# Mutating a nanobody against ribosome-recycling factor

The surface this nanobody covers is a helical patch of ribosome-recycling factor from Actinomycetes, where two stretches of the chain present charged side chains interspersed with hydrophobic ones. All structures and binding outcomes here are computed, and experiments might show something different.

Target sequence: MASIEKALRDSDLGVNPGNDGVVIRVTLPSLTEERRKEYIKVAHHKAEDARVSIRNIRRNAKEALDKLSKAGGVGEDEISRAEKELDKVTTDHIDKVDESLKHKEVELLEV

Starting nanobody: QVQLQESGGGLVQPGGSLRLSCAASGFTSSIDAVGWFRQAPGKEREFVAASSWSGDYTNYADSVKGRFTISTDNAKNTVYLQMNSLNSGDTAVYYCAALSYSRDSSGRGTVDIYWGQGTQVTVSS

The predicted pose of the binder on its target:
């Protein structure tokens, strides 16, 4: 099986638009249940890393907004609107991460 | 303990319809995705349909697209397969499957795939 995986990596012919060629792709017969579980586990780990990163960005942005509020150069209504927009963008990005994970889970059940 | 129980199989004439159900019980963590597979005598088990648990994303084998519909009822912890326009090639034991991801108390992730015992579908004139 390891030699088959190597052959698959080596068999991509890499067709450029200016070259009339054939892309040959060899599909593995099937994934074992153990391999399928491993891919799902990796996908969940990557999704959590993305969520943590998004939350860290939110935290840093909220700290910046708090500093602006304390400095007095920006009104409280403006800060409040910015915080609401930040929460919305954060939620939207987390929802996209969750959607991608759902798609990956369905794809890996198919295989 | 976790159990998946299929029902709704039986004998049906060509062109007929059946609705399979799969009741899930005993899950302590969330169900993430569900699917239906089938196995005809002497053949390997093959994919039929899969869905995210929310129902937002579904996928089908080419041989059943347009005829079969997977759906979920989260309140009843049940997944369905509506099978229309059945033909003899659909004769098989149908299995439901559920994928669940959880983390233990140390934060280590685990993935489990559960299988039902199967329900027979026979398409015969």
């Amino acid at each position: 099986m390891a030699s088959i995986e190597k052959a698959l990596r080596d068999s991509d012919l890499g067709v450029n638009p200016g070259n009339d060629g054939v892309v040959i792709r060899v599909t593995l017969p099937s994934l074992t249940e153990e391999r399928r579980k491993e891919y799902i586990k990796v996908a969940h780990h990557k999704a959590e890393d993305a969520r943590v990163s998004i939350r860290n960005i939110r935290r840093n942005a909220k700290e910046a907004l708090d500093k602006l509020s304390k400095a007095g150069g920006v009104g409280e209504d403006e800060i409040s609107r910015a915080e609401k927009e930040l929460d919305k963008v954060t939620t939207d990005h987390i929802d996209k991460v969750d959607e991608s994970l759902k798609h990956k889970e369905v794809e890996l059940l198919e295989v | 303990q976790v159990q998946l129980q299929e029902s709704g199989g039986g004998l049906v004439q060509p062109g007929g319809s059946l609705r399979l159900s799969c009741a899930a019980s005993g899950f302590t963590s969330s169900i993430d995705a569900v699917g239906w597979f089938r196995q005809a005598p002497g053949k390997e088990r093959e994919f039929v349909a899969a869905s995210s648990w929310s129902g937002d994303y579904t996928n089908y084998a080419d041989s059943v697209k347009g005829r079969f519909t997977i759906s979920t009822d989260n309140a009843k912890n049940t997944v369905y397969l509506q099978m229309n326009s059945l033909n003899s090639g659909d004769t098989a034991v149908y299995y439901c499957a559920a994928l669940s991801y959880s983390r233990d108390s140390s934060g280590r992730g685990t993935v489990d795939i559960y299988w039902g015992q199967g329900t027979q579908v026979t398409v015969s004139s």

Residues are numbered sequentially along each chain, without an antibody numbering scheme. Each mutant is made from the running best and compared with it, and CDR1, CDR2 and CDR3 are the binder's three variable loops.

1. D112E lengthens an acidic side chain in CDR3 by one carbon. What the binder's Asp112 touches is unknown, since the starting design cannot be placed reliably on the target. The prediction is that D112E leaves the binder holding the target more tightly. Glu112 forms a salt bridge with the target's Lys37, perhaps because the extra reach brings the charges together. This mutant becomes the running best.

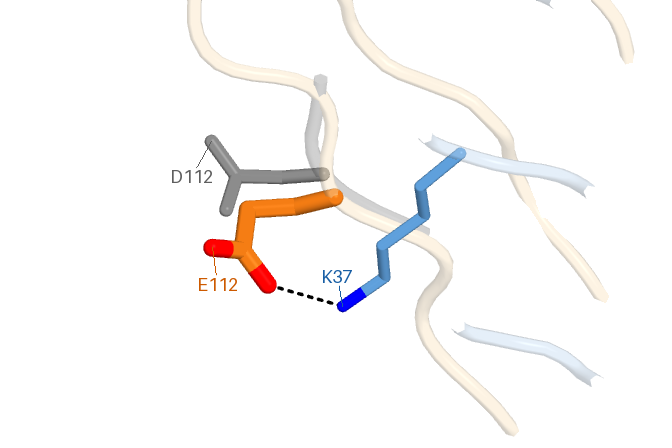
D112E beside the target's Lys37, with the old side chain in gray, the new one in orange and target residues in blue. These views use one predicted model apiece and draw its polar contacts as dashes; the description keeps to bonds found in a majority of the models.

2. Y57M puts a flexible methionine in place of CDR2's Tyr57, which rests against the target's His103 and Val106. In this mutant, the modelled interaction is weakened. No dependable pose emerges, but one inference is that a broad ring covers these residues better than a thin chain does. Tyr57 stays.

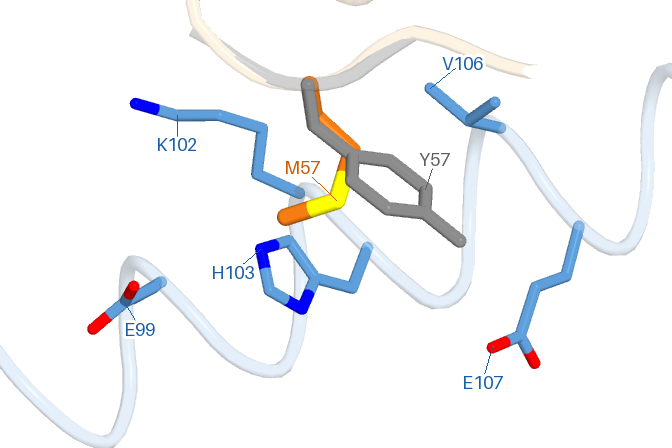
Y57M overlaid on the earlier design's pose, near the target's His103, Val106 and Glu107.

3. A33I/A50K enlarges two binder alanines: Ala33 in CDR1 grazes the target's Leu109, and Ala50 in CDR2 packs against it. Predicted binding strength is far lower than for the running best, and the new contacts are uncertain. Crowding, or a charge next to a hydrophobic leucine, could be responsible, though the effects of the two mutations cannot be separated.

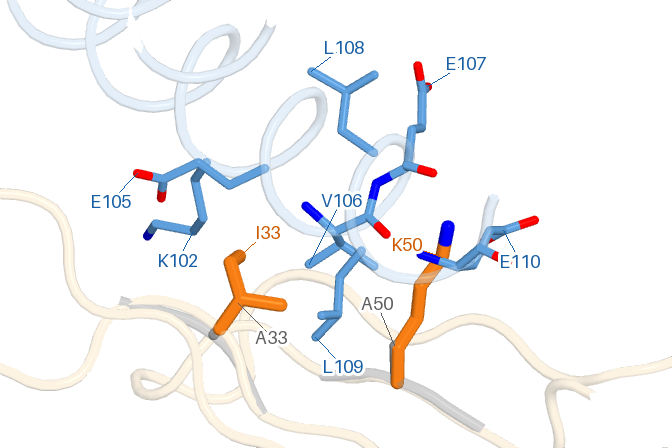
A33I/A50K overlaid on the earlier design's pose, near the target's Glu105, Val106 and Leu109.

4. G35V adds a branched side chain at CDR1's Gly35, which only brushes the target's Leu109. For this mutant, computed binding deteriorates sharply, and the binder has no well-defined placement. Valine would ordinarily suit a leucine neighbor, so there may simply be no room for it.

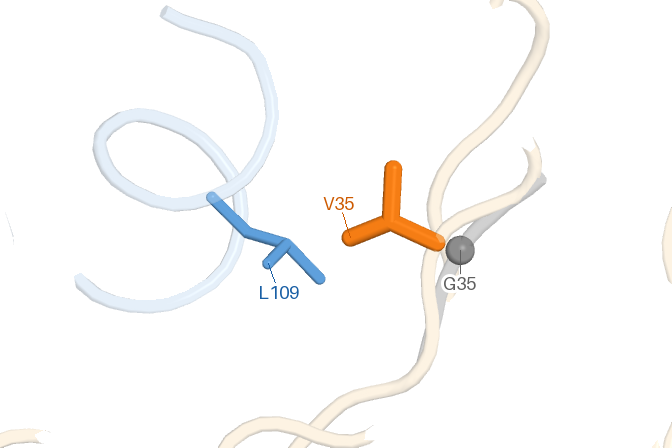
G35V overlaid on the earlier design's pose, with the target's Leu109.

5. G35F puts an aromatic ring on the same binder glycine, at the edge of the target's Leu109. Grafting it onto the running best is predicted to loosen the grip greatly. Again the pose is unresolved. Two differently shaped hydrophobic residues fare alike, suggesting that the position needs glycine's small size or its backbone freedom.

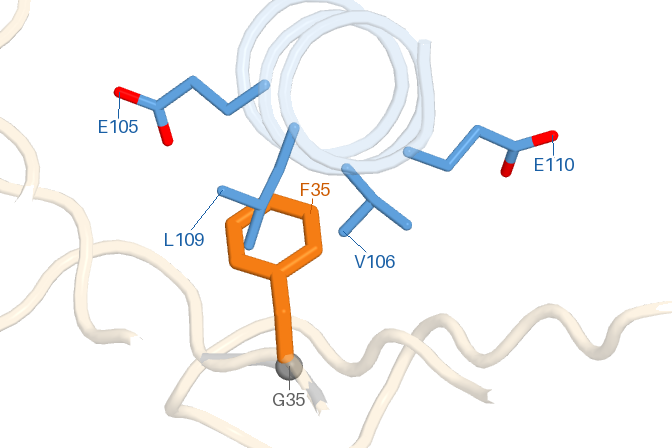
G35F overlaid on the earlier design's pose, near the target's Val106, Leu109 and Glu110.

6. Y101H/I113L changes two CDR3 residues. Tyr101 lies against the target's His44, and Ile113 against the target's Glu33, Arg36 and Lys37. The pair is expected to leave the binder less tightly bound. There are no reliable new contacts to inspect; the smaller ring, the shifted branch point or both might spoil the fit.

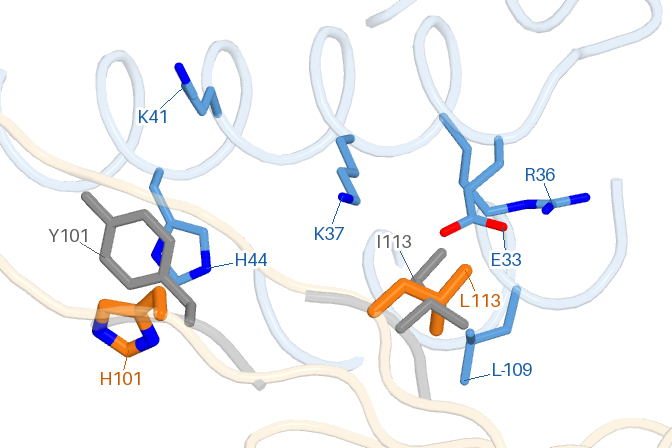
Y101H/I113L with the target's Glu33, Arg36, Lys37 and His44.

7. V111M lengthens CDR3's Val111, which nestles among the target's Lys37, Ile40 and Lys41. In this mutant, the computed interaction is much weaker, and no clear pose is found. Lysines have hydrocarbon stems that can form a small hydrophobic seat alongside an isoleucine, and compact valine plausibly fits it better than methionine.

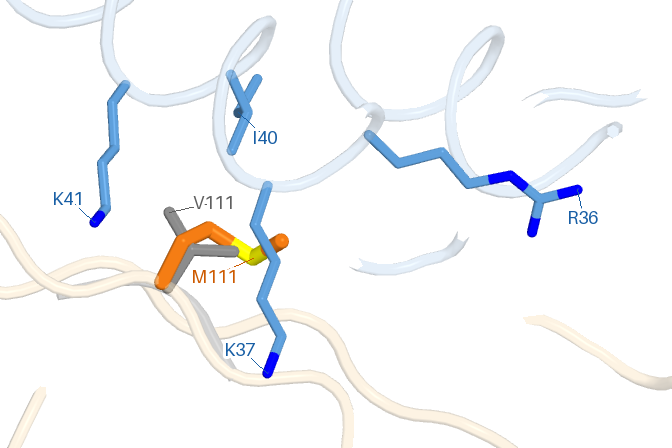
V111M with the target's Lys37, Ile40 and Lys41.

8. Y57L swaps the binder's Tyr57, the ring covering the target's His103 and Val106, for a branched aliphatic residue. Modelled binding strength seems lower than for the running best. The geometry is uncertain, but taken with the methionine mutant, this suggests that hydrophobicity alone cannot replace tyrosine.

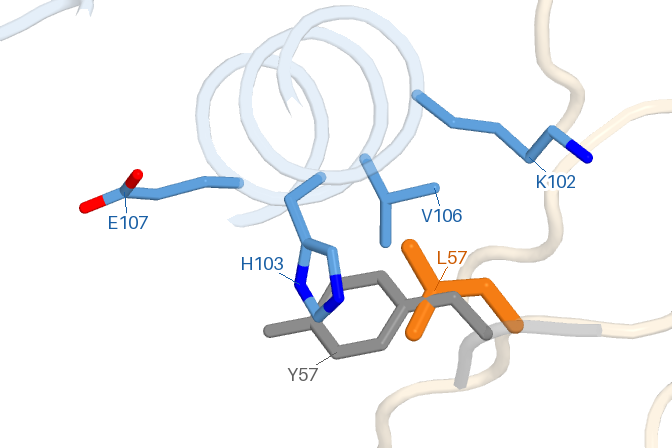
Y57L with the target's Lys102, His103, Val106 and Glu107.

9. G35F/Y57I alters both the binder's Gly35, in faint contact with the target's Leu109, and its Tyr57, which leans on the target's His103 and Val106. Predicted binding deteriorates severely, with no trustworthy pose. G35F alone carries a large penalty and may account for this one, so little can be learned about the isoleucine.

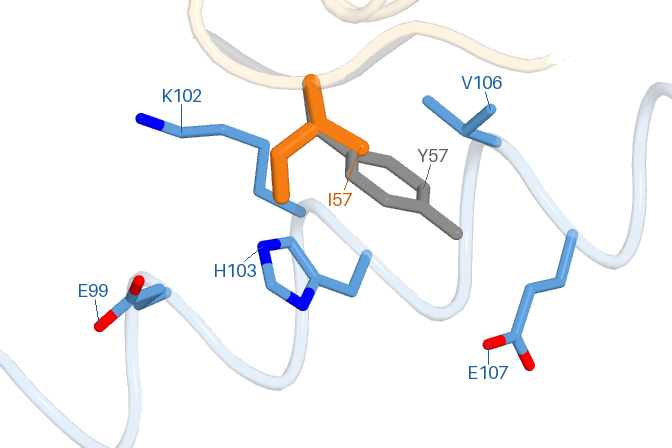
Y57I from the double mutant, overlaid on the earlier design's pose near the target's His103 and Val106.

10. L99S/Y101S places small polar serines at CDR3's Leu99 and Tyr101, which contact the target's Ile40 and His44, respectively. Adding the pair to the running best loosens its predicted grip. The binder cannot be placed with confidence, but lost packing surface at either site is a reasonable explanation.

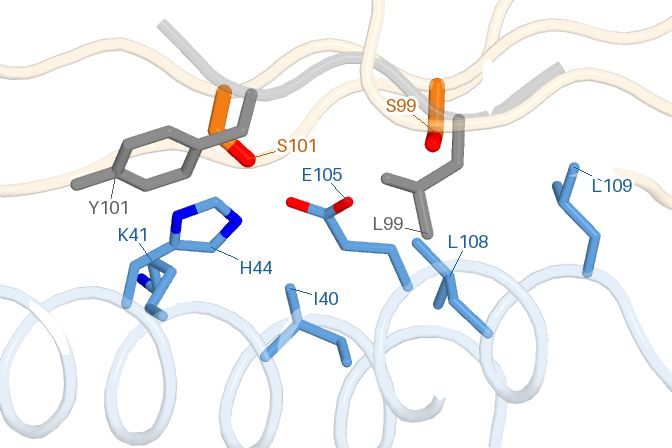
L99S/Y101S with the target's Ile40, His44, Glu105 and Leu109.

11. Y101N changes only the binder's Tyr101, replacing the ring that meets the target's His44 with a short amide. By prediction, this leaves the binder attached less tightly. Although the new contacts are unresolved, this single mutation shows that the tyrosine matters in the model, probably because its ring offers histidine a broad face. The running best still carries D112E alone.

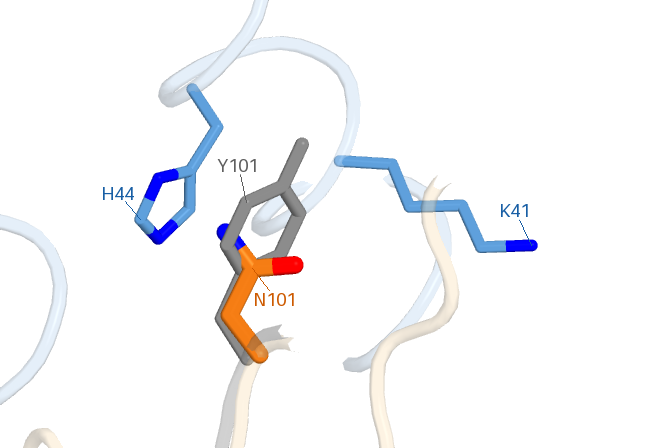
Y101N with the target's Lys41 and His44.

12. N59R introduces a long, positive side chain at CDR2's Asn59, which hydrogen-bonds to the target's Glu110. In this mutant, the predicted interaction is greatly strengthened. Arg59 makes a salt bridge with that glutamate and packs against both it and the target's Val106. Elsewhere, the binder's Phe47 meets the target's Leu109, and the binder's Tyr57 gains packing and a hydrogen bond with the target's Glu107. Arginine likely helps by supplying charge and packing together, letting its neighbors settle closer. N59R is carried forward.

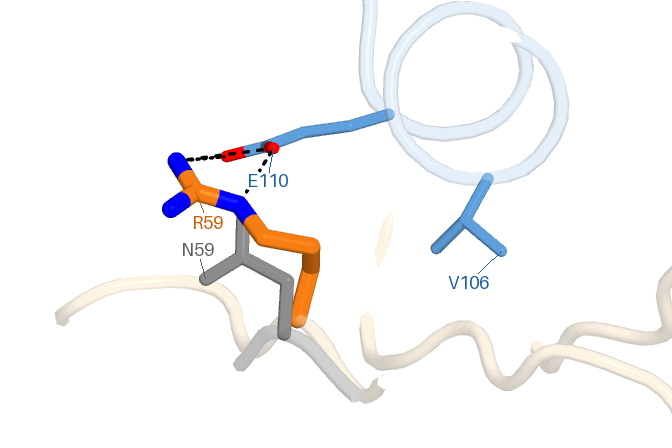
N59R with the target's Val106 and Glu110.

13. S51H/L99S enlarges CDR2's Ser51, which skims the target's Val106, and shrinks CDR3's Leu99, which now presses on the target's Ile40 and Glu105. Computed binding strength is lower than for the running best. His51 still only skims Val106, while Ser99 scarcely reaches the target's Ile40 and Leu109. CDR1 gains some contacts, but the losses include the salt bridge from the binder's Asp56 to the target's Lys102. Both mutants containing L99S fall behind, which points to lost hydrophobic packing, although neither isolates it.

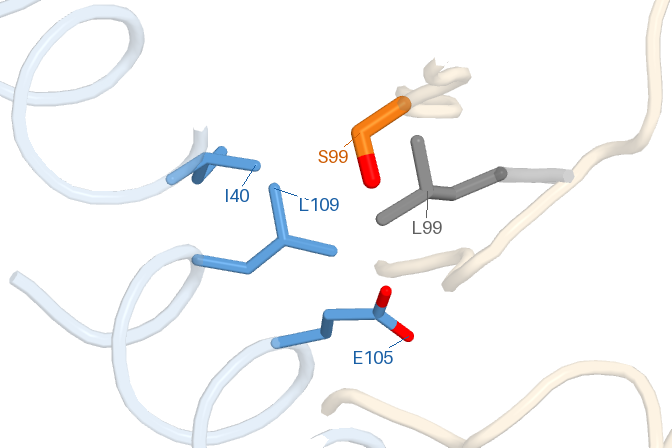
L99S from the double mutant, with the target's Ile40, Glu105 and Leu109.

14. V111A/I113K trims the binder's Val111, seated on the target's Lys37, Ile40 and Lys41, and puts a charge in place of the binder's Ile113, which lies along the target's Glu33, Arg36 and Lys37. Binding is predicted to deteriorate markedly. Ala111 no longer reaches Lys41. Lys113 packs against the target's Leu109 and hydrogen-bonds to its backbone, but sits near the positive Arg36, while the binder's Phe47 and Ala50 lose their hold on Leu109. Charge repulsion and lost packing may both contribute.

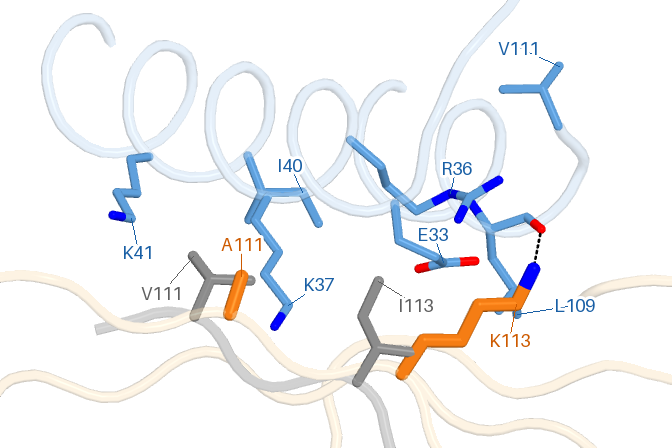
V111A/I113K with the target's Arg36, Lys37, Ile40, Lys41 and Leu109.

15. D32R/L99I reverses the charge of CDR1's Asp32, which lies against the target's similarly negative Glu105, and reshapes CDR3's Leu99, which touches the target's Ile40 and Glu105. Grafting the pair onto the running best improves its modelled grip. Arg32 forms a salt bridge with Glu105 and reaches the target's His44, while Ile99 keeps Ile40 and picks up the target's Leu109. The binder's Ala33 and Phe37 gain contacts with Glu105 and Leu109, respectively. Turning repulsion into attraction is an appealing explanation, but the altered packing could matter too. Both mutations are kept.

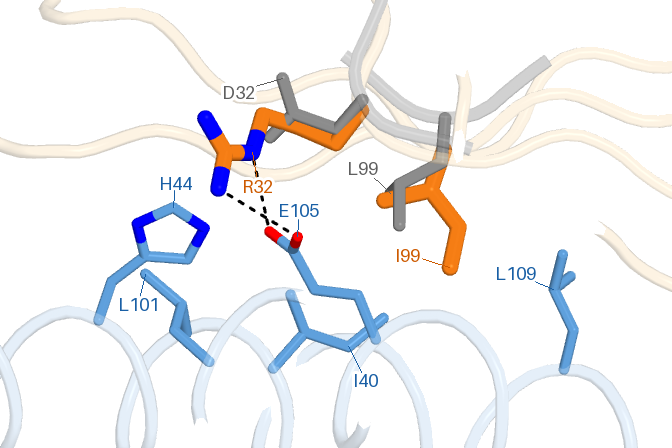
D32R/L99I with the target's Ile40, His44, Glu105 and Leu109.

16. S51T adds a methyl group to CDR2's Ser51, which has only glancing contact with the target's Val106. The mutation is expected to leave the binder holding on about as tightly. Thr51 makes the same marginal contact, so the methyl apparently finds little to do. The running best retains serine.

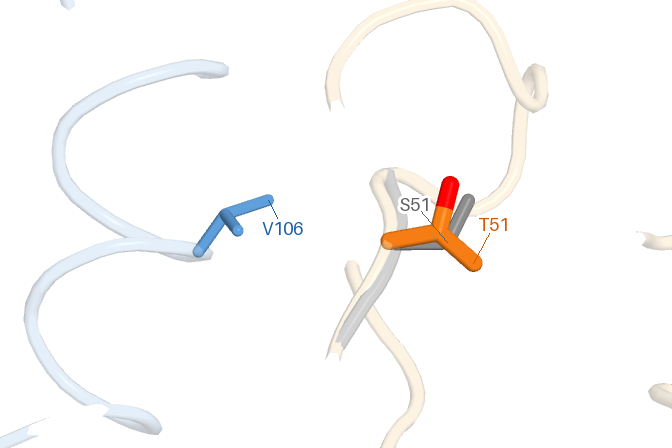
S51T with the target's Val106.

17. Y57L is tested in a new setting, where the binder's Tyr57 hydrogen-bonds to the target's Glu107 as well as covering His103 and Val106. In this mutant, the computed interaction is weakened. Leu57 packs against the target's Lys102 and His103, but loses Val106 and has no hydroxyl to offer Glu107. Those losses probably explain the result, and tyrosine is retained.

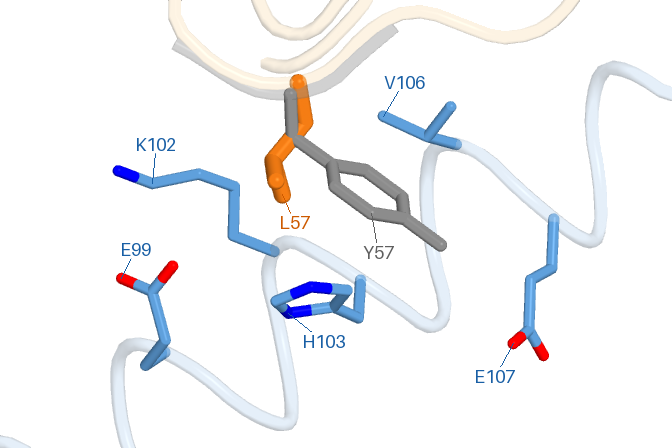
Y57L with the target's Lys102, His103, Val106 and Glu107.

The best design overall is D32R/N59R/L99I/D112E. It is predicted to bind far better than the starting nanobody, with moderate confidence in the modelled interface.

Final nanobody: QVQLQESGGGLVQPGGSLRLSCAASGFTSSIRAVGWFRQAPGKEREFVAASSWSGDYTRYADSVKGRFTISTDNAKNTVYLQMNSLNSGDTAVYYCAAISYSRDSSGRGTVEIYWGQGTQVTVSS

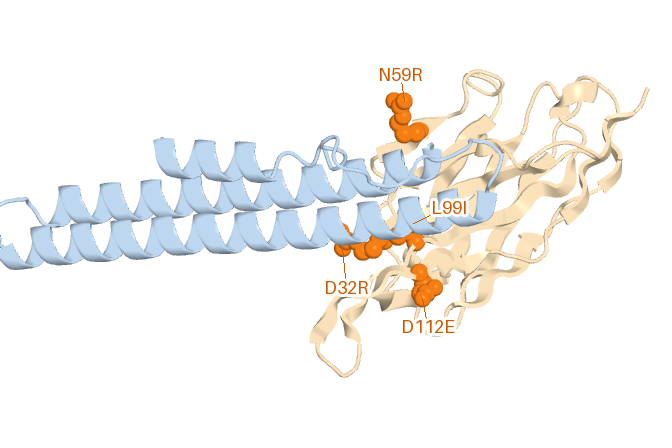
The whole final complex, with the target in pale blue, the binder in pale orange and the side chains that differ from the start as orange spheres.

Against this target, the predictions favor long side chains that meet its charges with opposite ones. The binder's Arg59 pairs with the target's Glu110, Glu112 with the target's Lys37, Arg32 with the target's Glu105, and Asp56 with the target's Lys102. Single mutations support the first two pairings, whereas Arg32 is tested only together with Ile99, and Asp56 is never varied.

They also favor closely fitted packing. The target's Leu109 is surrounded by the binder's Ala50, Ile99 and framework residues Phe37 and Phe47. Branched hydrophobic residues at binder positions 99, 111 and 113 cover the target helix from Glu33 to Lys41. Tyrosine is preferred over every replacement tried at binder position 57, where it combines packing with a hydrogen bond, and at 101, where it meets the target's His44.

The changes that the predictions disfavor are adding bulk at the binder's Gly35, lengthening its Val111 to methionine and giving up either tyrosine. On the less direct evidence of double mutants, they also argue against enlarging the binder's Ala33 and Ala50 together, shrinking its position 99 to serine, or placing a positive charge beside the target's Arg36.